Substitutions in a minibinder against ribosomal protein uL18

The target was large ribosomal subunit protein uL18 from Alphaproteobacteria.

Target sequence: MPIQSKKIRRTNRIRFKLKLKPNLRLSLFRSNNHIYAQLIDDEKNITVLSASSAEKKIKDIKSSPKEIAFKVGEVMGERISEKKIKQKISFDRGPYLYHGRVEELAKGVRSKGIKF

Starting binder sequence: GPSVKQSIAHLRYFARSLRNRPDGEELLVQAARDLVRDRRREGRPGLTDLRPMARSVIRRFLRERRAQAAAAQ

Structure prediction before any mutation:
């Protein structure tokens, strides 16, 4: 293929990277009583999705804090899949260590096929 | 645990996540209460009262929801 074909492929590769560059950020907010998750688009300064243990479908579940965090993760993962999100997702644990409820929430999201 | 600044920043992020949810106000108020309660359990002499900042986040949320609803009409 001539030089023109090489230049076109390089240009298209750059354009694809730019189109996919904005990552969505899976952010957590944790209290003693609840755990909250949100999927944030920092470029548009909007939140695309959220889930929390304070929601009616979850808050009445009688389980350990870790099990509830896993359930919140599952709900978030389901919502991500339903919305057919194609952007790359990064995990933002904020000021929290990756263990306990934070870890369980991440496992729940991953159990629904979400990669990060 | 998280600093005062980090706690309020997270509450602001959460508020933005809730603007299109029918249960958003309820969830934000619960999160604000959780924040204040957790701070009291951790804080000691010279504790910054987070209630004014949390109320400010809630007031902004409600103002933005009303503006959003008016624009949709």
């Amino acid at each position: 293929m001539p030089i023109q074909s090489k230049k076109i492929r390089r240009t298209n590769r750059i354009r694809f990277k730019l189109k996919l560059k904005p990552n969505l950020r899976l952010s957590l907010f944790r209290s003693n009583n609840h755990i909250y998750a949100q999927l944030i688009d920092d470029e548009k300064n909007i939140t695309v999705l959220s889930a929390s243990s304070a929601e009616k479908k979850i808050k009445d579940i009688k389980s350990s804090p870790k099990e509830i965090a896993f359930k919140v993760g599952e709900v978030m993962g389901e919502r991500i899949s339903e919305k057919k999100i194609k952007q790359k997702i990064s995990f933002d644990r904020g000021p929290y260590l990756y263990h306990g409820r934070v870890e369980e929430l991440a496992k729940g999201v991953r159990s629904k096929g979400i990669k990060f | 645990g998280p600093s005062v600044k980090q706690s309020i920043a997270h509450l602001r992020y959460f508020a933005r996540s809730l603007r299109n949810r029918p249960d958003g106000e309820e969830l934000l108020v619960q999160a604000a209460r959780d924040l204040v309660r957790d701070r009291r359990r951790e804080g000691r002499p010279g504790l910054t009262d987070l209630r004014p900042m949390a109320r400010s986040v809630i007031r902004r949320f409600l103002r933005e929801r009303r503006a959003q609803a008016a624009a949709a009409q």

All structures and outcomes here were predicted by computation, and none was tested experimentally.

1. The first round made p.Ala31Asp in helix 2 of the binder, where alanine lay against target Tyr36. The variant was predicted to bind much worse than the starting design, which remained the template, the best design so far. No reliable binding pose emerged, probably because a larger, charged side chain is costly to bury against an aromatic ring.

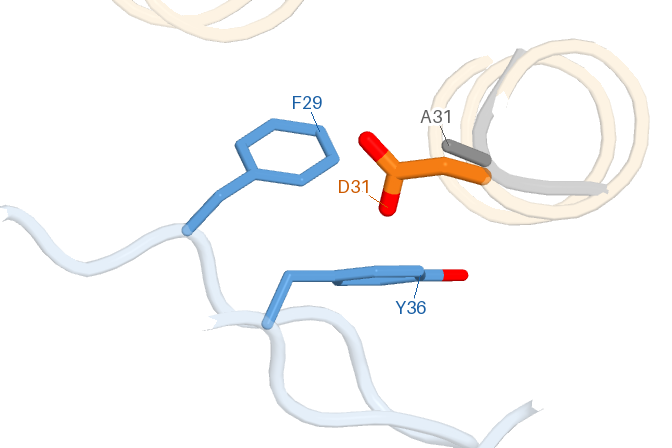
Binder p.Ala31Asp overlaid on the template pose near target Phe29 and Tyr36, with the old side chain gray, the new one orange and target residues blue. Only one of the repeated predictions is pictured each time, with dashes for its possible hydrogen bonds; the text goes by what most predictions agree on, which may be fewer bonds.

2. This round combined p.Gln6Phe/p.His10Trp/p.Ser17Thr/p.Asp34Tyr. In binder helix 1, Gln6 grazed target Pro95, His10 met target Phe29 and Ser17 met target Thr47; in helix 2, Asp34 hydrogen-bonded to target Ser31 and Tyr36. The design was predicted to bind worse and could not be placed with confidence. Added bulk or loss of the aspartate's hydrogen bonds may have contributed.

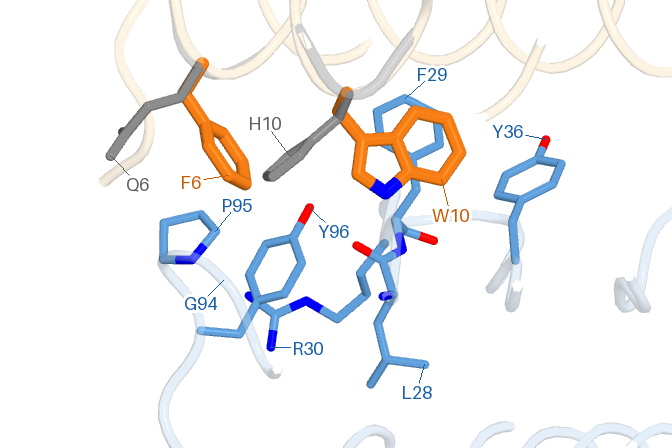
Binder p.Gln6Phe/p.His10Trp overlaid on the template pose near target Phe29, Tyr36 and Pro95.

3. Next came p.Gln6Met/p.Arg16Lys/p.Asp23Asn/p.Leu27Ile. Binder Gln6 and Arg16 in helix 1 brushed target Pro95 and Asn45, respectively, loop residue Asp23 had no lasting contact, and Leu27 in helix 2 rested on target Ala54 and Glu55. Predicted binding was worse. The pose was uncertain, leaving no contacts to explain why.

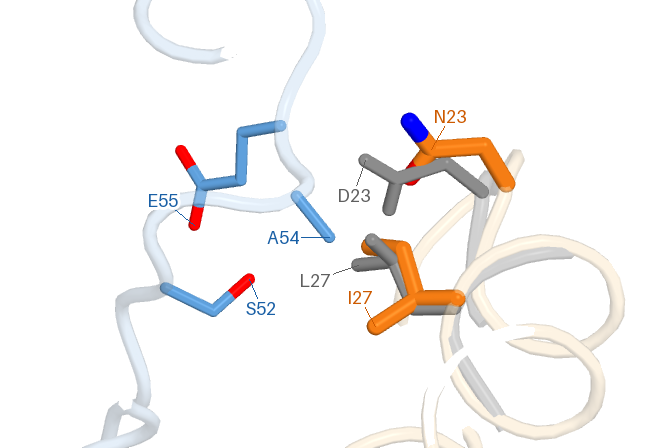
Binder p.Asp23Asn/p.Leu27Ile overlaid on the template pose near target Ala54 and Glu55.

4. The pair p.Arg16Gln/p.Asp34Tyr replaced the binder's light contact with target Asn45 and its hydrogen-bonding partner for target Ser31 and Tyr36. It was predicted to bind worse, with no dependable pose. Tyrosine may be too large to reproduce the aspartate's bonds, though it was never tried alone.

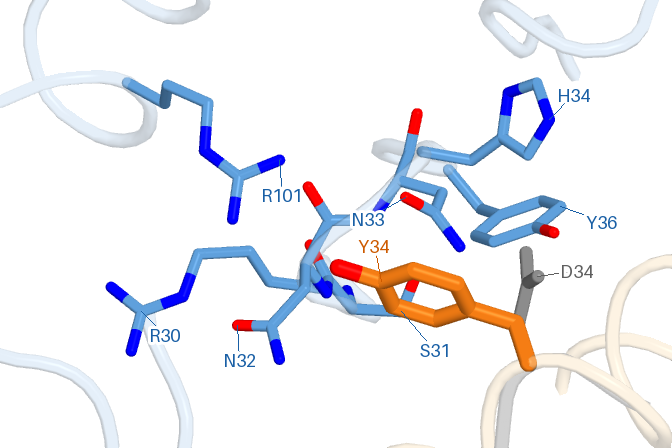
Binder p.Asp34Tyr overlaid on the template pose near target Ser31, His34 and Tyr36.

5. The substitution p.His10Phe changed the helix 1 residue lying against target Phe29. This design was predicted to bind much better and became the template. Binder Phe10 kept that contact and also reached target Tyr36 and Gln38. A nonpolar ring probably fitted this largely aromatic patch better than the smaller, polar imidazole.

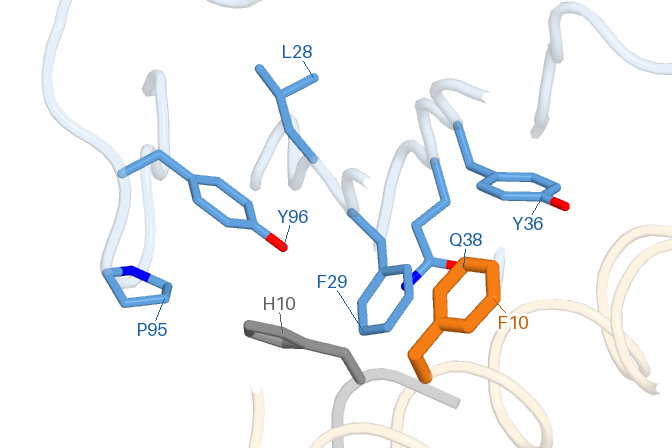
Binder p.His10Phe with target Phe29, Tyr36 and Gln38.

6. The round introduced p.Tyr13Glu/p.Glu26Phe/p.Asp34Gly/p.Asp38Ser. In binder helix 1, Tyr13 touched target Ile40 and made a backbone hydrogen bond to target Thr47. In helix 2, Glu26 formed salt bridges with target Lys56 and Lys59, Asp34 engaged target Ser31, His34 and Tyr36, and Asp38 engaged target Ser31 and Asn32. Much worse binding was predicted, and no trustworthy pose was found. Removing so many partners at once, while adding a helix-weakening glycine, was a likely cause.

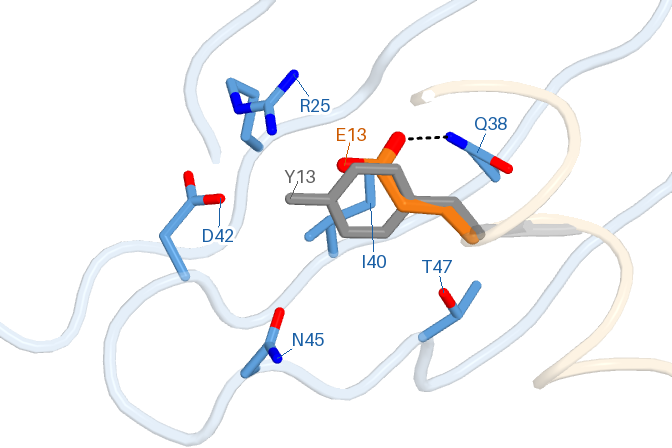
Binder p.Tyr13Glu with target Ile40, Asp42 and Thr47.

7. In helix 2, p.Leu35Glu replaced a leucine that leaned on target Phe29. The variant was predicted to bind worse. Glutamate still reached the ring, but binder Asp34 lost its hydrogen bonds to target Ser31 and Tyr36, and binder Phe14 lost its backbone bond to target Gln38. A carboxylate probably suited the ring poorly and may have repelled the neighboring aspartate.

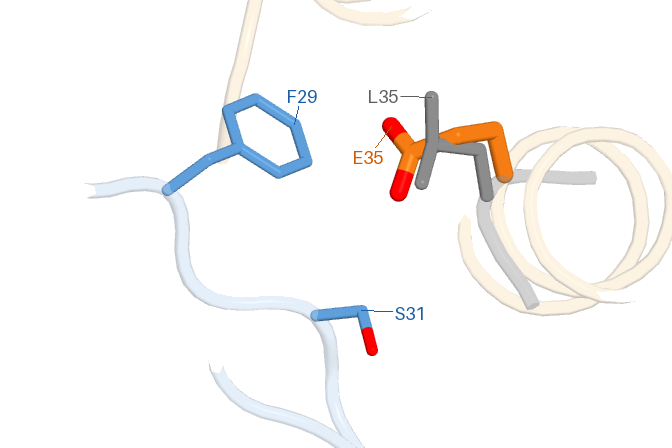
Binder p.Leu35Glu with target Phe29 and Ser31.

8. The pair p.Pro2Leu/p.Tyr13Asn altered a loop proline touching target Phe29 and the tyrosine contacting target Ile40 and Thr47. Predicted to bind better, this design became the template. Binder Leu2 spanned target Phe29, Pro95 and Tyr96, while binder Asn13 kept only the backbone bond to target Thr47. The backbone bond to target Gln38 passed from binder Phe14 to Phe10, binder Gln30 gained target His34 and Ala54, and binder Asp38 released target Ser31 and Asn32. Leucine's wider nonpolar reach may have helped, but this round did not separate the substitutions.

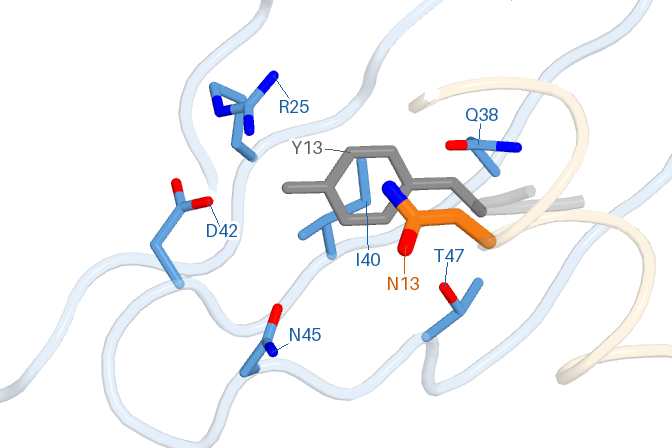
Binder p.Tyr13Asn with target Gln38, Ile40 and Thr47.

9. Next was p.Arg16Tyr/p.Asp34Val/p.Leu35Trp/p.Asp38Asn. Binder Arg16 skimmed target Asn45, and the three helix 2 residues all met target Phe29, with binder Asp34 also hydrogen-bonding to target Ser31 and Tyr36. The combination was predicted to bind much worse and lacked a reliable pose. Valine's side chain cannot make those bonds, and tryptophan may have crowded the ring.

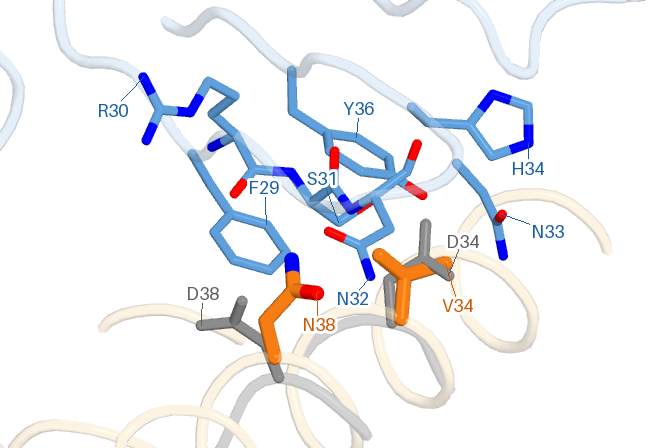
Binder p.Asp34Val/p.Asp38Asn overlaid on the template pose near target Phe29, Ser31 and Tyr36.

10. Helix 1 received p.Phe10Trp/p.Ser17Ala. Binder Phe10 sat among target Phe29, Tyr36 and Gln38, while binder Ser17 touched target Thr47 and hydrogen-bonded to target Ser50. Binding was predicted to be much worse. Tryptophan kept the old partners, adding target Leu28 and a hydrogen bond to target Ser27, whereas alanine lost the serine's bond. Either that loss or strain from the larger ring could have outweighed the added contacts.

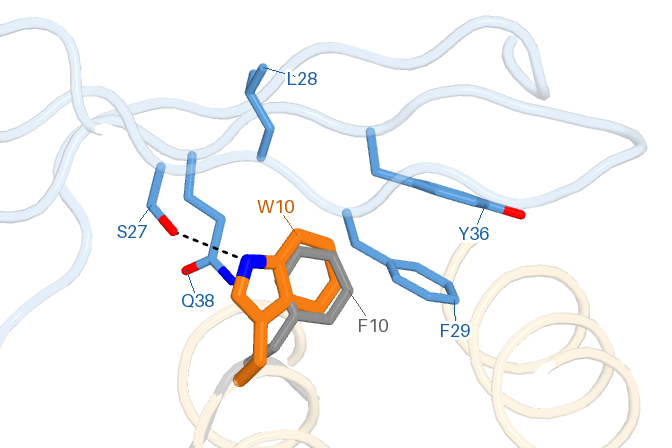
Binder p.Phe10Trp with target Ser27, Leu28, Phe29 and Tyr36.

11. The set p.Arg37Asn/p.Arg39His/p.Asp49Arg/p.Pro52Arg changed two positions in helix 2 and two in helix 3. Binder Arg37 grazed target Asn33, and the others had no persistent contact. The design was predicted to bind better, and all four substitutions entered the template. None of the new residues touched the target steadily, but binder Asn13 settled on target Ile40 and binder Arg41 on target Asn32, while binder Gln30 left target Ala54. The benefit was presumably indirect, perhaps through altered charge or removal of a proline from a helix.

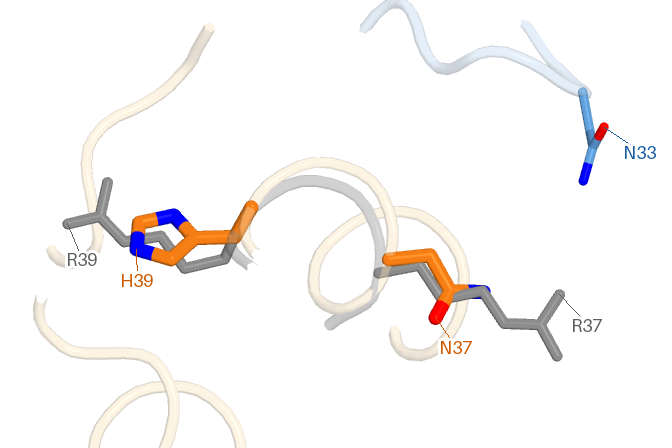
Binder p.Arg37Asn/p.Arg39His with target Asn33.

12. With p.Leu2Pro, the original loop residue returned where leucine had touched target Phe29 and Pro95. The variant was predicted to bind worse. Proline reached only target Phe29. Binder Phe10 lost target Leu28, and binder Asp34 no longer pressed against target Phe29 and Tyr36, although binder Asp38 regained target Ser31 and Asn32. This isolated change supported a benefit from leucine, probably through its longer reach.

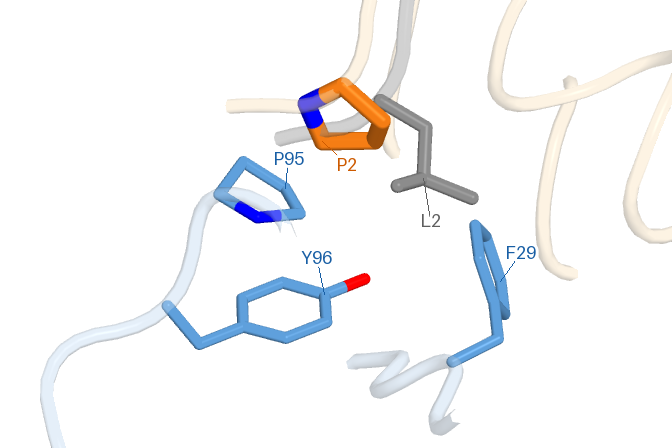
Binder p.Leu2Pro with target Phe29, Pro95 and Tyr96.

13. This round made p.Phe10Trp/p.Leu27Val/p.Gln30Ser/p.Arg41Thr. Binder Phe10 contacted target Leu28, Phe29, Tyr36 and Gln38. Along binder helix 2, Leu27 met target Ala54 and Glu55, Gln30 met target His34, and Arg41 hydrogen-bonded to target Asn32. Worse binding was predicted. Tryptophan bonded to target Ser27 but missed target Leu28, valine kept leucine's partners, serine bonded to target Tyr36, and threonine had no lasting contact. Binder Leu2 also left target Phe29. Lost packing may have outweighed the new hydrogen bonds, though no single substitution could be blamed.

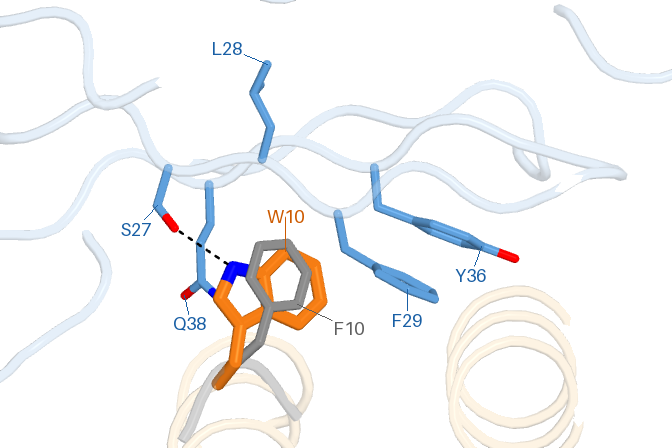
Binder p.Phe10Trp with target Ser27, Phe29, Tyr36 and Gln38.

14. In p.Gly1Met/p.Asp38Thr, the terminal glycine had brushed target Pro95 and the helix 2 aspartate had rested on target Phe29. The pair was predicted to bind worse. Methionine only skimmed target Pro95 and Tyr96, threonine kept the ring contact, and binder Asn13 lost target Ile40. These small shifts did not clearly explain the result.

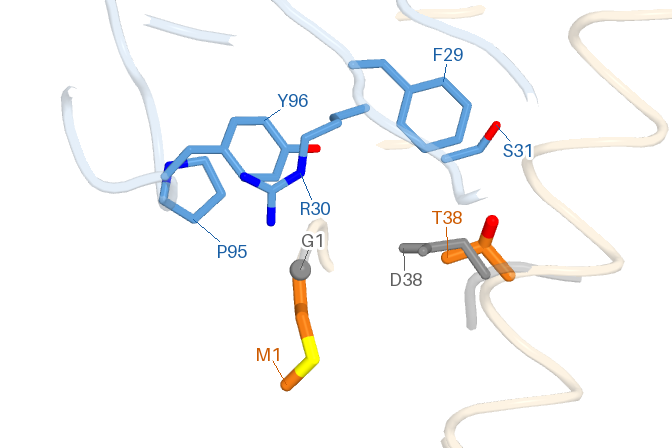
Binder p.Gly1Met/p.Asp38Thr with target Phe29, Pro95 and Tyr96.

15. Then came p.Asn13Gln/p.Leu27Val. Binder Asn13 touched target Ile40 and made a backbone bond to target Thr47, and binder Leu27 lay on target Ala54 and Glu55. The design was predicted to bind worse. Glutamine traded asparagine's contacts for a hydrogen bond to target Asn45, while valine retained leucine's partners. The backbone bond to target Gln38 moved from binder Phe10 to Phe14, suggesting that helix 1 had shifted, for which either substitution could have been responsible.

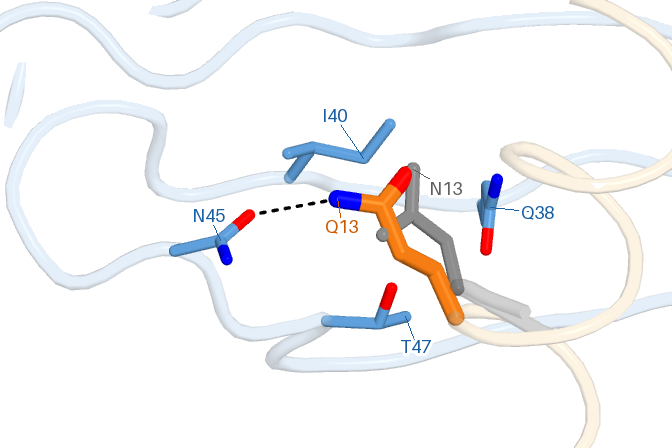
Binder p.Asn13Gln with target Ile40, Asn45 and Thr47.

16. The substitution p.Arg19Leu changed a helix 1 residue with no stable target contact. Predicted binding was about the same, and the template was kept. Leucine made no lasting contact either, probably explaining why the change in charge mattered little.

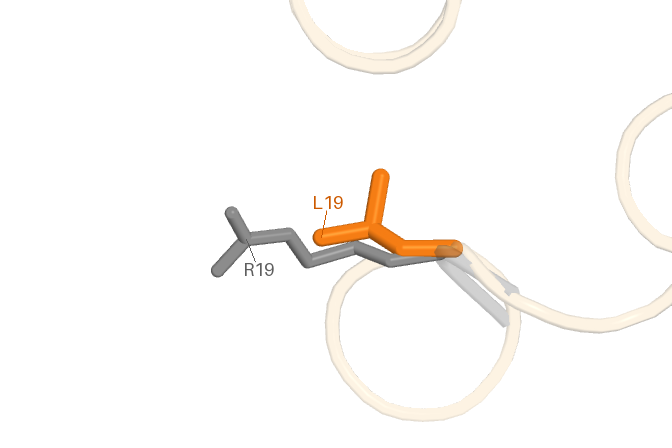
Binder p.Arg19Leu, with no target residue close enough to be drawn.

17. Also in helix 1, p.Arg16Ser shortened a side chain that grazed target Asn45 and Thr47. The variant was predicted to bind about as well as the template and was not carried forward. Serine brushed only target Thr47, and binder Asn13 lost target Ile40. These peripheral contacts apparently contributed little.

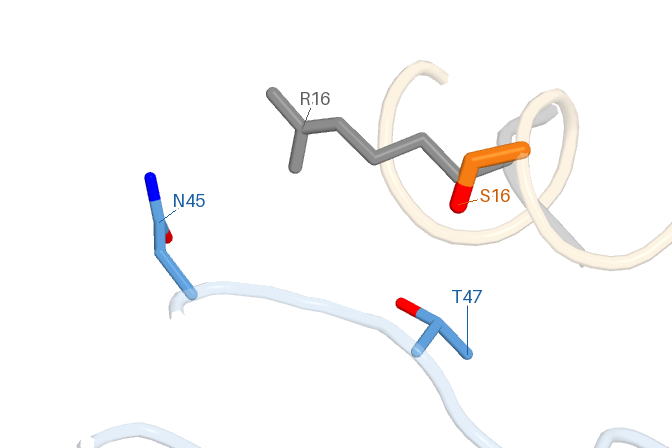
Binder p.Arg16Ser with target Asn45 and Thr47.

18. With p.Phe10Lys, lysine replaced the ring nestled among target Leu28, Phe29, Tyr36 and Gln38. Predicted binding was essentially unchanged, and the template stayed. Lysine lay along target Phe29 and hydrogen-bonded to target Ser27 and the backbone of target Leu28. Binder Phe14 gained target Phe29 and Gln38, while binder Leu2 and Asp34 lost some packing. Lysine's hydrocarbon stem and polar tip, helped by the neighboring phenylalanine, may have compensated for the missing ring.

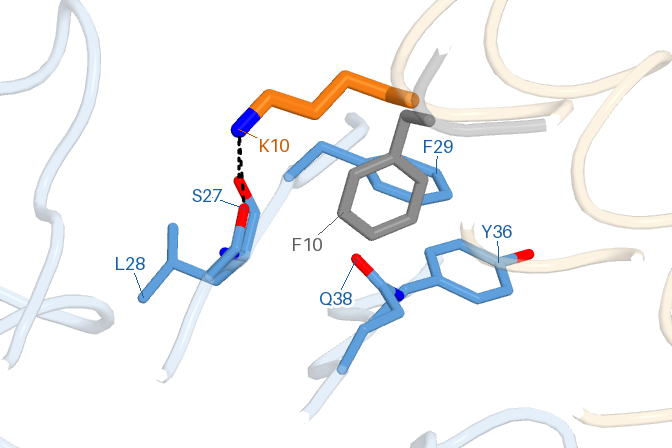
Binder p.Phe10Lys with target Ser27, Leu28 and Phe29.

19. The pair p.Arg16Ile/p.Leu27Phe replaced the arginine skimming target Asn45 and Thr47 and the leucine on target Ala54 and Glu55. It was predicted to bind much worse. Isoleucine had no steady partner, and phenylalanine touched the same residues as leucine. Binder Phe14 gained target Gln38, and binder Asn13 lost target Ile40. The contacts offered little explanation, though the ring may have been too bulky.

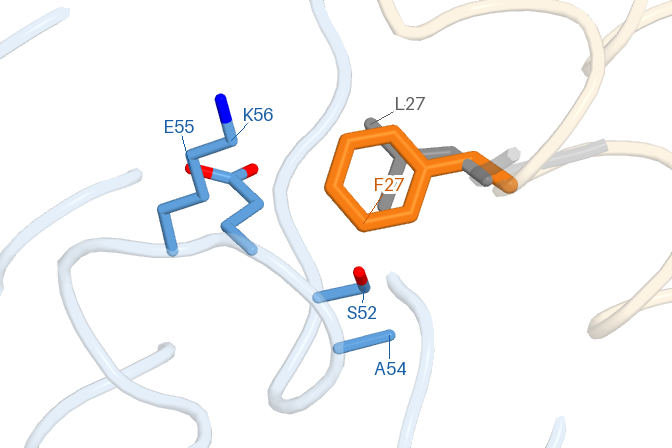
Binder p.Leu27Phe with target Ala54, Glu55 and Lys56.

The best design came from round 11 and carried p.Pro2Leu/p.His10Phe/p.Tyr13Asn/p.Arg37Asn/p.Arg39His/p.Asp49Arg/p.Pro52Arg. It was predicted to bind much better than the start, with a confidently modelled interface.

Final binder sequence: GLSVKQSIAFLRNFARSLRNRPDGEELLVQAARDLVNDHRREGRPGLTRLRRMARSVIRRFLRERRAQAAAAQ

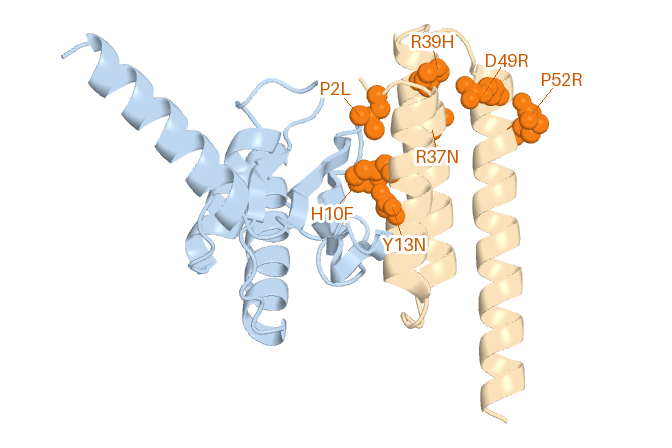
The final complex, with the target pale blue, the binder pale orange and side chains that differ from the start as orange spheres.

The predictions favored a binder that covered target Phe29 and Tyr36 with nonpolar side chains: leucine at binder positions 2 and 35, phenylalanine at 10 and 14, and a small alanine at 31. Single substitutions supported all of these except position 14, which was never varied. At position 10, phenylalanine far outperformed histidine, yet lysine matched it in a later template, so a ring was not essential.

Around this center, the favored design kept hydrogen bonds from binder Asp34 to target Ser31 and Tyr36, binder Ser17 to target Ser50, and binder Arg41 to target Asn32. Binder Asn13 lay by target Ile40 and Thr47, binder Leu27 covered target Ala54 and Glu55, and binder Arg21 and Glu26 formed salt bridges with target Glu55 and Lys59, respectively. Binder positions 16 and 19 each tolerated a substitution, and a group of changes largely outside the interface improved predicted binding.

The predictions argued most directly against acidic residues at binder positions 31 and 35. Designs with tryptophan at position 10, or without binder Ser17, Leu27, Asp34 or Asp38, were also always predicted to bind worse, although those substitutions were only tried in combinations.